Q: A phenylalanine, flanked by other hydrophobic side chains and a rim of charges, marks the site on this bacterial DUF488 domain-containing protein.

The target sequence is: MSKTFVTTIGFTKTNAEGFFERLLSAGVKKVVDVRLHNTSQLAGFAKADDLSYFLRKLGAIQYVHQPLLAPTDTMLKAYKKEKGEWSVYEDRFLGLMRERKIETRLKPEMLEGACLLCSEATPHHCHRRLVVEYLNGKWGETLAVKHL

The starting minibinder is: GSDSSEEMRRFFAELERFLERAKQGNLTEAERREALSLFFELFSKHGKNNAPELRSLFEELAKNGVFKFRQ

The predicted pose of the binder on its target:
């Protein structure tokens, strides 16, 4: 069986040209925004309305906000504002994905050509990585994942 | 300020130079990347109060091939 190609991306510490170039070069068909809050004014173009507009105009890329894959406000505050440990956030986030049963509510086909978006510059300490690893583990390694 | 700032006018002037070069077939790939970066800098600074104008500018630049990327 062929694998489903999935990417992830962040937008901090990058300029807009580099951000969009990476999406276009990777052949992304749909950006799936996994942020809890997608109305942030970070980077000027990362607000949902603006991002959706530019994705369509630059590359006919669809935009979807998917709160199912986002953290809760409580765990995000504990990690970001209260400077919590990553390992605690990781455990809580994976527990949340299990509780939400995302592997039964989504299918690998739905992620074909998808790029999961959050703000962090790298996937190392970001829930976008945890989502794709969780799904891949539950789905028997059906995803080919690239972090852009 | 006024409906447009002095800074916004400077951004428009720079982007119009890229537009003219694109219409002449003279815009390099490096210049296309520069133009896109310049547009998003303009949008980040002035887009909150000027979104319709800046989206219109974006569409004119895109229509004329300023924002094409290699596959």
């Amino acid at each position: 069986m062929s694998k489903t190609f999935v990417t992830t991306i962040g937008f901090t510490k990058t300029n807009a040209e580099g951000f969009f170039e990476r999406l276009l070069s990777a052949g992304v068909k749909k950006v799936v925004d996994v942020r809890l809050h997608n109305t942030s004014q970070l980077a000027g173009f990362a607000k949902a309305d603006d991002l959706s507009y530019f994705l369509r105009k630059l590359g006919a890329i669809q935009y979807v906000h998917q709160p199912l894959l986002a953290p809760t406000d409580t765990m995000l505050k504990a990690y970001k504002k209260e400077k919590g440990e990553w390992s605690v956030y990781e455990d809580r986030f994976l527990g949340l994905m299990r509780e939400r049963k995302i592997e039964t509510r989504l299918k690998p086909e739905m992620l074909e050509g998808a790029c999961l978006l959050c703000s962090e510059a790298t996937p190392h300490h970001c829930h976008r990585r945890l989502v794709v690893e969780y799904l891949n583990g539950k789905w028997g390694e059906t995803l080919a994942v690239k972090h852009l | 300020g006024s409906d447009s700032s002095e800074e916004m006018r400077r951004f428009f002037a720079e982007l119009e130079r890229f537009l003219e070069r694109a219409k002449q077939g003279n815009l390099t790939e490096a210049e296309r990347r520069e133009a896109l970066s310049l547009f998003f800098e303009l949008f980040s600074k002035h887009g909150k109060n000027n979104a319709p104008e800046l989206r219109s500018l974006f569409e004119e630049l895109a229509k004329n091939g300023v924002f094409k990327f290699r596959q």

How do they meet?

A: The binder's second helix sets Phe39, Phe40, Phe43 and Phe58 against that residue, target Phe54. The same helix reaches target Glu17, Asp50, Tyr53 and Lys57, while the binder's tail loop lies against target Glu21 and Leu24. Every structure and binding effect discussed here is computed rather than measured.

Q: What does the first step, F39M+F40Y+F58Y+F69L, do to the binder?

A: Binder Phe39, Phe40 and Phe58 surround target Phe54, and Phe69 rests on target Glu21 and Leu24. Predicted binding is much weaker, so the starting design stays. No reliable pose emerges. The added hydroxyls may suit this hydrophobic patch poorly, but no single substitution can be blamed.

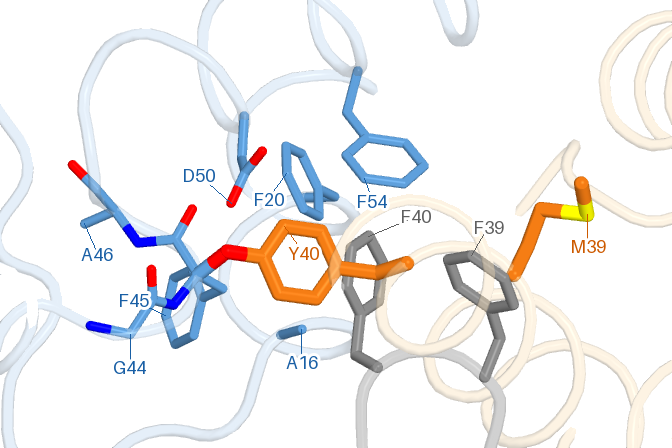
F40Y and F39M near target Ala16, Phe20 and Phe54, with old side chains gray, new ones orange and target residues blue. Throughout, dashed lines are the polar contacts of just the one model drawn; a bond that most other predictions lack is treated as absent in the text.

Q: What about R55Y+E59D?

A: Binder Arg55 and Glu59 form salt bridges with target Asp50 and Lys57, respectively, and both hydrogen-bond to target Tyr53. Predicted affinity is higher, making this the best design so far. Tyr55 hydrogen-bonds to Asp50 and keeps the Tyr53 contacts, while Asp59 preserves the glutamate's interactions. Elsewhere, binder Phe58 gains Tyr53, and binder Arg33 pairs with target Glu17 and Glu21. The ring and shorter acid may together seat the helix more snugly.

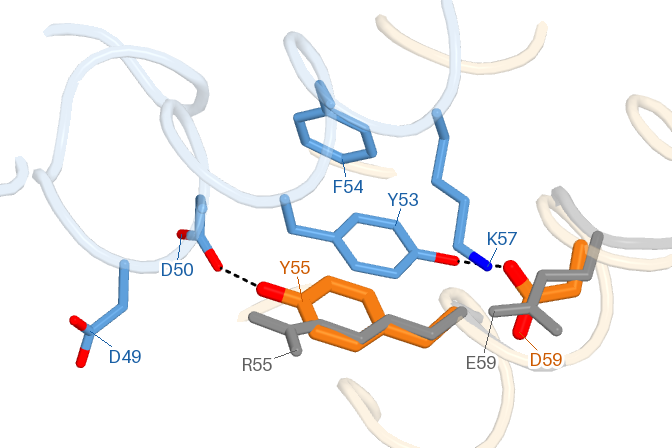
R55Y and E59D beside target Asp50, Tyr53 and Lys57.

Q: And D59L on that design?

A: Binder Asp59 bonds with target Tyr53 and Lys57. Computed binding goes down sharply, and aspartate stays. The variant cannot be placed with confidence. Leucine offers neither a charge nor a side-chain hydrogen bond, which probably explains the loss.

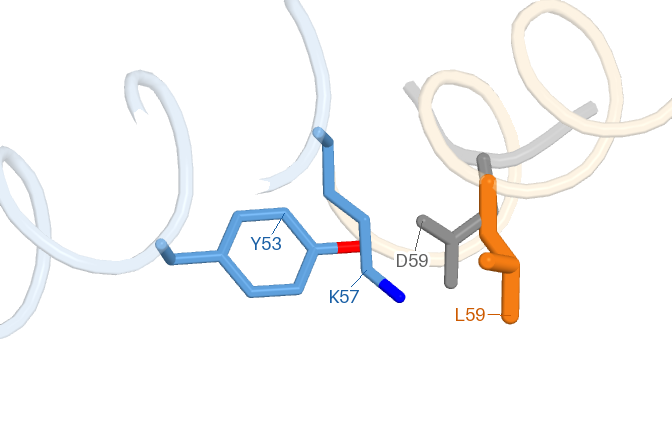
D59L beside target Tyr53 and Lys57.

Q: How does R33A+S37L+F40Y+K48Y fare?

A: Binder Arg33 pairs with target Glu17 and Glu21, and Phe40 nestles among target Ala16, Phe20, Phe45 and Phe54. Ser37 and Lys48 only graze target Glu17 and Gln41, respectively. Predicted affinity is far lower, and the set is dropped. There is no dependable pose. F40Y is a suspect, having now appeared in two large losses, though removing Arg33's charge could also matter.

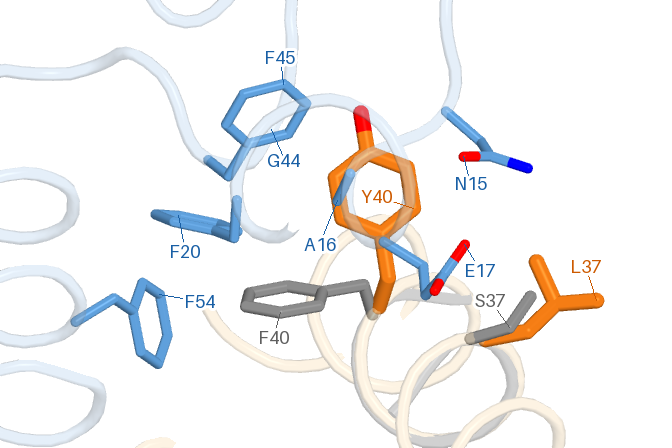
F40Y and S37L, laid onto the earlier design's pose, near target Glu17, Phe20 and Phe54.

Q: What happens with F58H alone?

A: Binder Phe58 lies against target Tyr53, Phe54, Lys57 and Leu58. With histidine, predicted binding is much weaker, so phenylalanine remains. The binding geometry becomes uncertain. Histidine is aromatic but smaller and more polar, suggesting that this spot needs a hydrophobic surface.

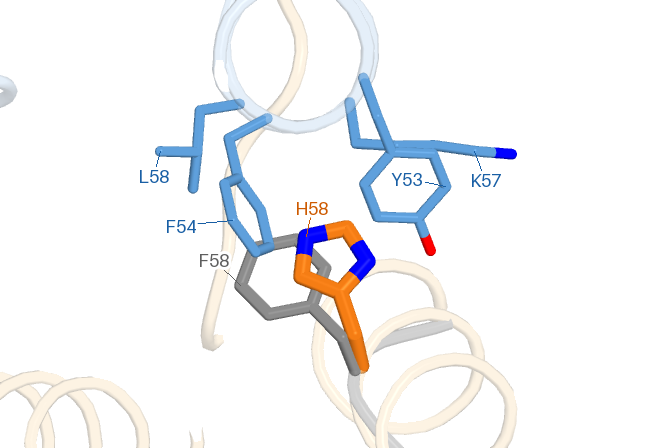
F58H, laid onto the earlier design's pose, among target Tyr53, Phe54, Lys57 and Leu58.

Q: What does A62L do?

A: Binder Ala62, late in the second helix, has no consistent target contact. Computed binding goes up markedly, and the substitution is kept. Leu62 reaches target Lys57, plausibly covering the hydrocarbon stem of the lysine while binder Asp59 pairs with its charged tip. Other contacts shift too: binder Ser37 hydrogen-bonds to target Glu17 and Phe69 gains target Glu21 and Leu58, while binder Arg33 loses its salt bridges and Phe40 leaves target Phe45.

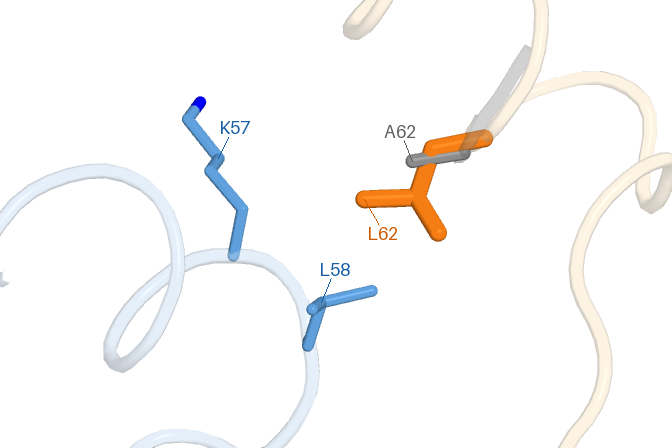
A62L beside target Lys57 and Leu58.

Q: And S37R+A51R+K68L+F69L?

A: Binder Ser37 hydrogen-bonds to target Glu17, and Phe69 touches target Glu21, Leu24 and Leu58. Binder Ala51 and Lys68 have no regular partners. Predicted affinity is higher, and all four carry forward. Arg37 rests on Glu17, Leu68 brushes Glu21, and Leu69 keeps the phenylalanine's partners. Arg51 forms a salt bridge with target Asp50, despite sitting near the positive target Lys47. That bridge may help, but its effect is not isolated.

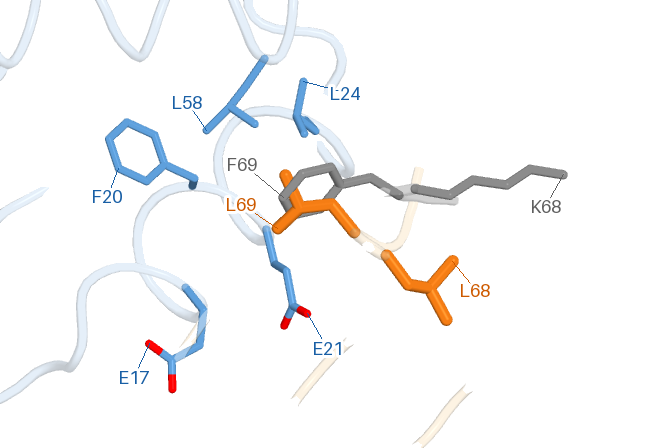
F69L and K68L near target Glu21, Leu24 and Leu58.

Q: What comes of N64Q?

A: Binder Asn64, in the second helix, makes no lasting contact with the target. Predicted binding is essentially unchanged, and asparagine stays. Glutamine finds no partner either, probably why its extra length matters little.

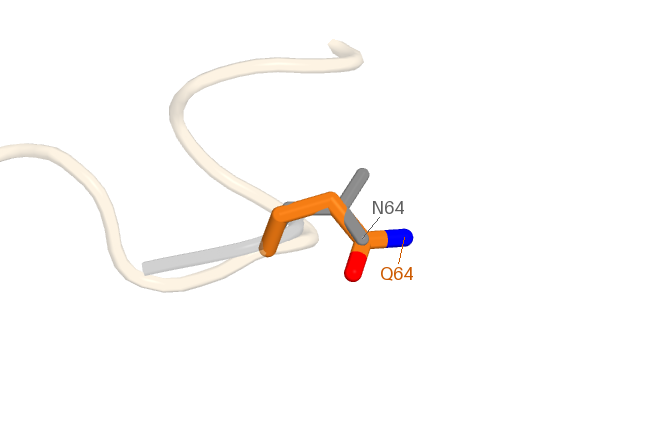
N64Q, with no target residue close enough to be drawn.

Q: How about Y55N+F58Y+L62F+L69I?

A: Binder Tyr55 engages target Asp50 and Tyr53. Phe58 touches target Tyr53, Phe54, Lys57 and Leu58, Leu62 covers target Lys57, and Leu69 meets target Glu21, Leu24 and Leu58. Computed binding goes down steeply, so none is retained. No trustworthy pose results. Added polarity at binder position 58 would fit the histidine result, but the other substitutions could contribute as much.

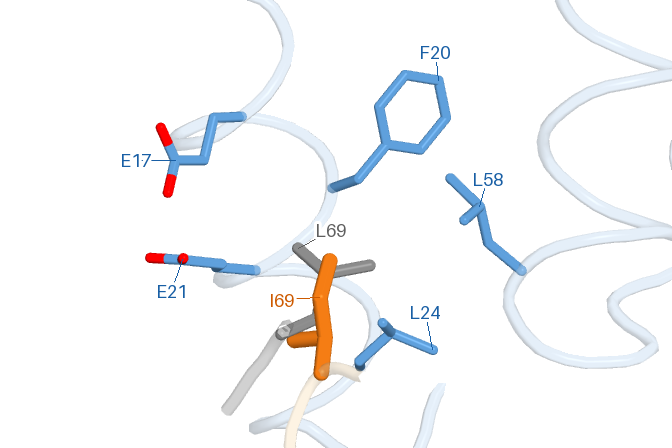
L69I near target Glu21, Leu24 and Leu58.

Q: What is the effect of F43T?

A: Binder Phe43 spans target Asp50 and Phe54. Predicted affinity is lower, and the ring stays. Thr43 still touches Phe54 but misses Asp50, and binder Arg37 slips off target Glu17. Threonine likely fills too little space, and its branching is less favorable in a helix.

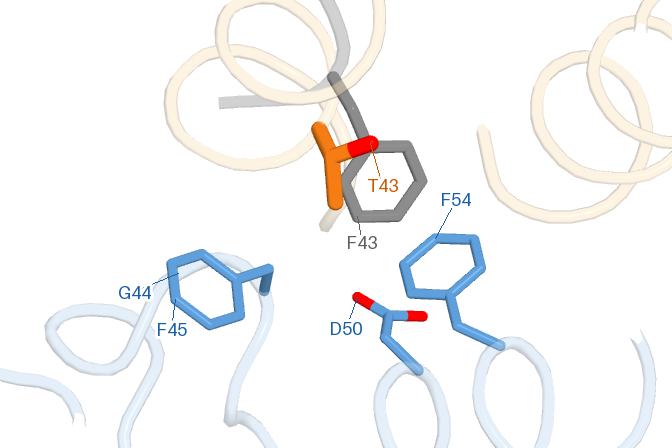
F43T beside target Asp50 and Phe54.

Q: And R37L?

A: Binder Arg37 leans on target Glu17. This step leaves predicted binding weaker, so arginine remains. Leu37 touches target Asn15 and Glu17, while binder Leu69 loses target Glu21. A hydrocarbon side chain probably suits this polar, acidic edge less well, even when it makes contact.

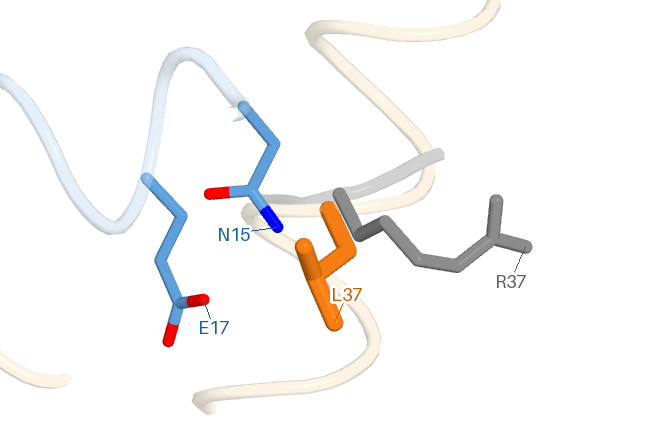
R37L beside target Asn15 and Glu17.

Q: Where does L36F+R37Y+R51N+Y55F lead?

A: Binder Leu36 and Arg37 touch target Glu17, while Arg51 and Tyr55 both bond with target Asp50. Predicted affinity is much lower, and the best design so far stands. Phe36 adds contacts with target Phe20 and Leu58, but Tyr37 only skims the surface and Asn51 disengages. Phe55 holds target Tyr53 without the hydrogen bond to Asp50. Stripping Asp50 of these polar partners is a plausible cause.

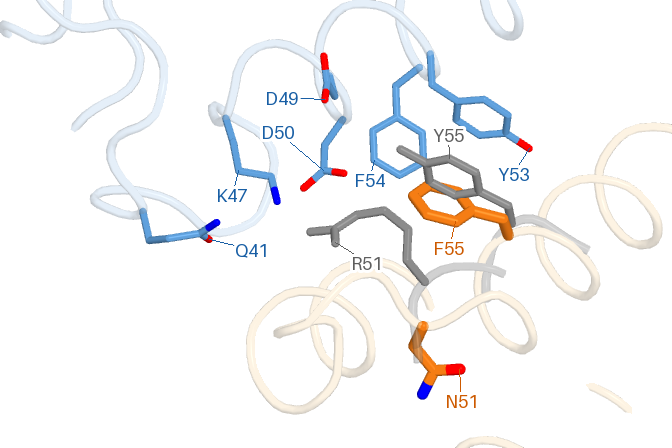
Y55F and R51N near target Lys47, Asp50 and Tyr53.

Q: What about L36F+S44Y?

A: Binder Leu36 touches target Glu17, and Ser44 scarcely reaches target Gly44, in a loop. Predicted binding is stronger, and both substitutions join the best design so far. Phe36 spreads over target Ala16, Glu17, Phe20 and Leu58, while Tyr44 settles on Gly44. Binder Arg33 pairs with Glu17 again as Arg37 leaves it, and binder Phe58 loses target Lys57. The larger rings probably cover more surface, though their contributions cannot be separated.

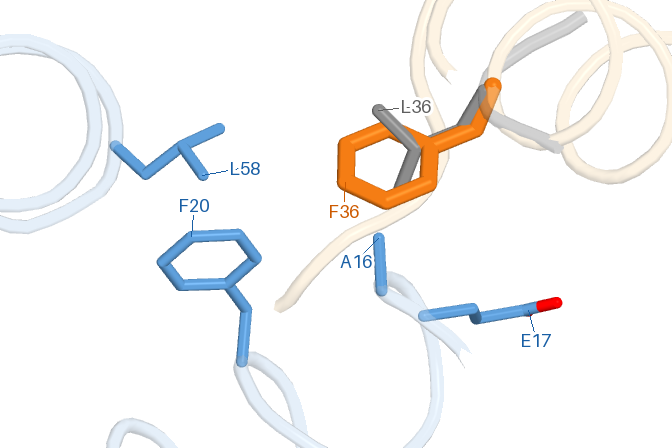
L36F among target Ala16, Glu17, Phe20 and Leu58.

Q: How does D59E+L62G+L69F+R70D turn out?

A: Binder Asp59 bonds with target Tyr53 and Lys57, and Leu62 covers that lysine. In the tail, Leu69 touches target Glu21 and Leu24, and Arg70 grazes target Leu24 and Leu58. Computed binding goes down a long way, and the set is discarded. Glu59 and Phe69 preserve their positions' contacts, whereas Gly62 and Asp70 have no steady ones. L62G is the likeliest culprit, since leucine helped on its own and glycine tends to destabilize helices.

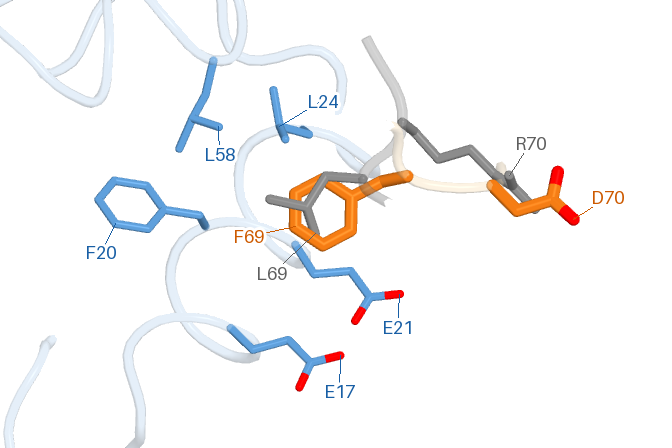
L69F and R70D near target Glu21, Leu24 and Leu58.

Q: And F36Y+Y55D?

A: Binder Phe36 contacts target Ala16, Glu17, Phe20 and Leu58, while Tyr55 engages target Asp50 and Tyr53. Predicted binding is far weaker, so neither is kept. Tyr36 loses Phe20 and Leu58. Asp55 hydrogen-bonds to Tyr53 but no longer lies against it, and binder Asp59 loses its own bond to that tyrosine. A hydroxyl near hydrophobic residues and an acid near Asp50 could each be costly.

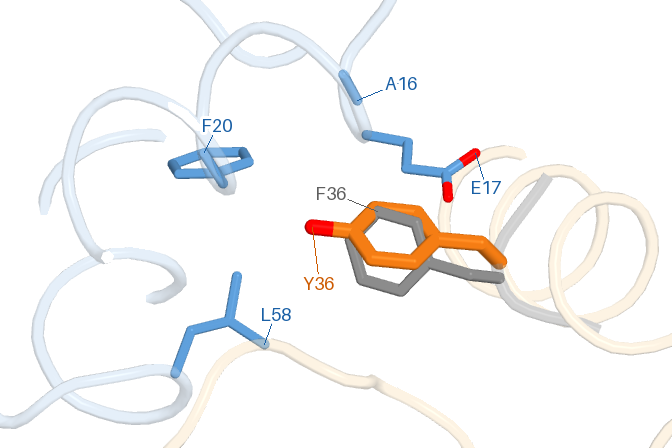
F36Y among target Ala16, Glu17, Phe20 and Leu58.

Q: What does S4E+M8R+L19I+F39Y give?

A: Binder Ser4, Met8 and Leu19 lie in the first helix, without steady target contacts, and Phe39 touches target Phe54. Predicted affinity is about the same, so the best design so far is unchanged. The first-helix replacements stay out of the interface, and Tyr39 still meets Phe54. This position seems to have room for a hydroxyl.

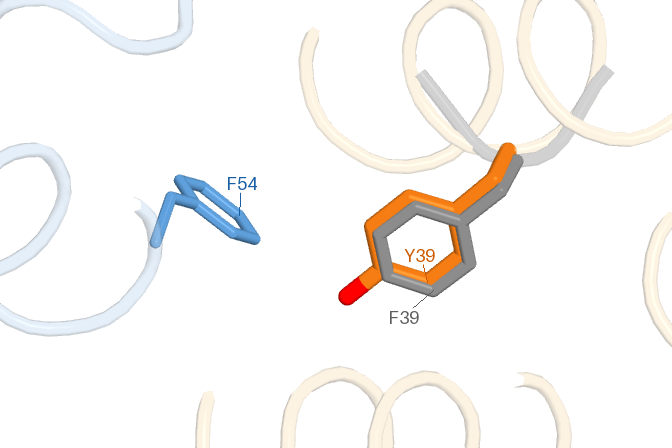
F39Y beside target Phe54.

Q: What happens with A30E+N49K+Y55R+R70N?

A: Binder Ala30 and Asn49 lack regular partners, Tyr55 engages target Asp50 and Tyr53, and Arg70 brushes target Leu24 and Leu58. Computed binding holds roughly level, and the set is not adopted. Glu30 and Lys49 remain uninvolved, and Asn70 grazes Leu58. Arg55 keeps the Tyr53 contacts and forms salt bridges with target Asp49 and Asp50, while binder Arg37 gains one with target Glu17. The contacts do not explain why these bridges bring no net gain.

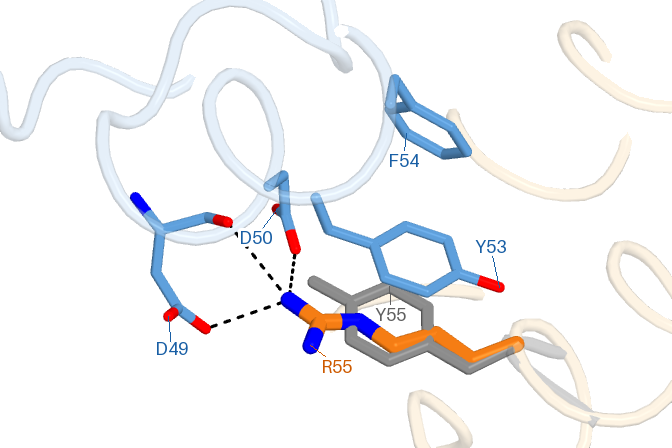
Y55R near target Asp49, Asp50 and Tyr53.

Q: Which design is best overall?

A: It is the one reached with L36F+S44Y, whose predicted affinity is much higher than the starting design's. Altogether it carries L36F+S37R+S44Y+A51R+R55Y+E59D+A62L+K68L+F69L.

Its sequence is: GSDSSEEMRRFFAELERFLERAKQGNLTEAERREAFRLFFELFYKHGKNNRPELYSLFDELLKNGVFLLRQ

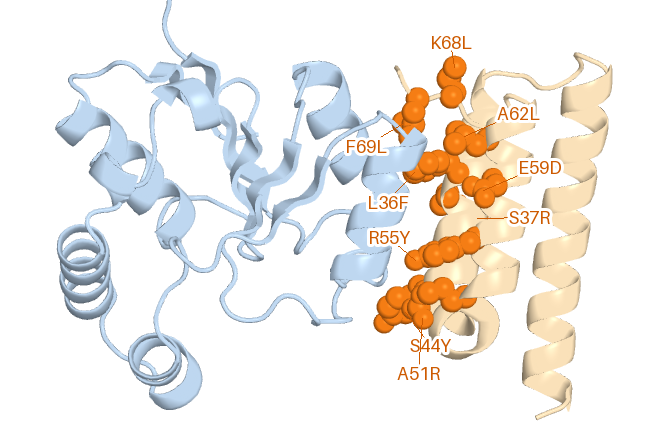
The whole final complex, with the target pale blue, the binder pale orange and side chains that differ from the start as orange spheres.

Q: So what does this target want from a binder?

A: The predictions favor a helix that presents hydrophobic rings at binder positions 36, 39, 40, 43 and 58 to the patch around target Phe20, Phe54 and Leu58. Single substitutions support phenylalanine at 43 and especially 58. They also support an acid at binder position 59, bonding with target Tyr53 and Lys57, leucine at 62 against that lysine, and arginine over leucine at 37.

On the less direct evidence of combined substitutions, the predictions favor polar partners for target Asp50: arginine at binder position 51, and tyrosine or arginine at 55. Binder Tyr44 and Leu69 cover the edges of the site.

They argue against a hydrophobic replacement for binder Asp59, a polar ring at 58, and small side chains at 43 or 62. Tyrosine at 36 or 40 and an acid at 55 also look risky, though each appears only alongside other substitutions.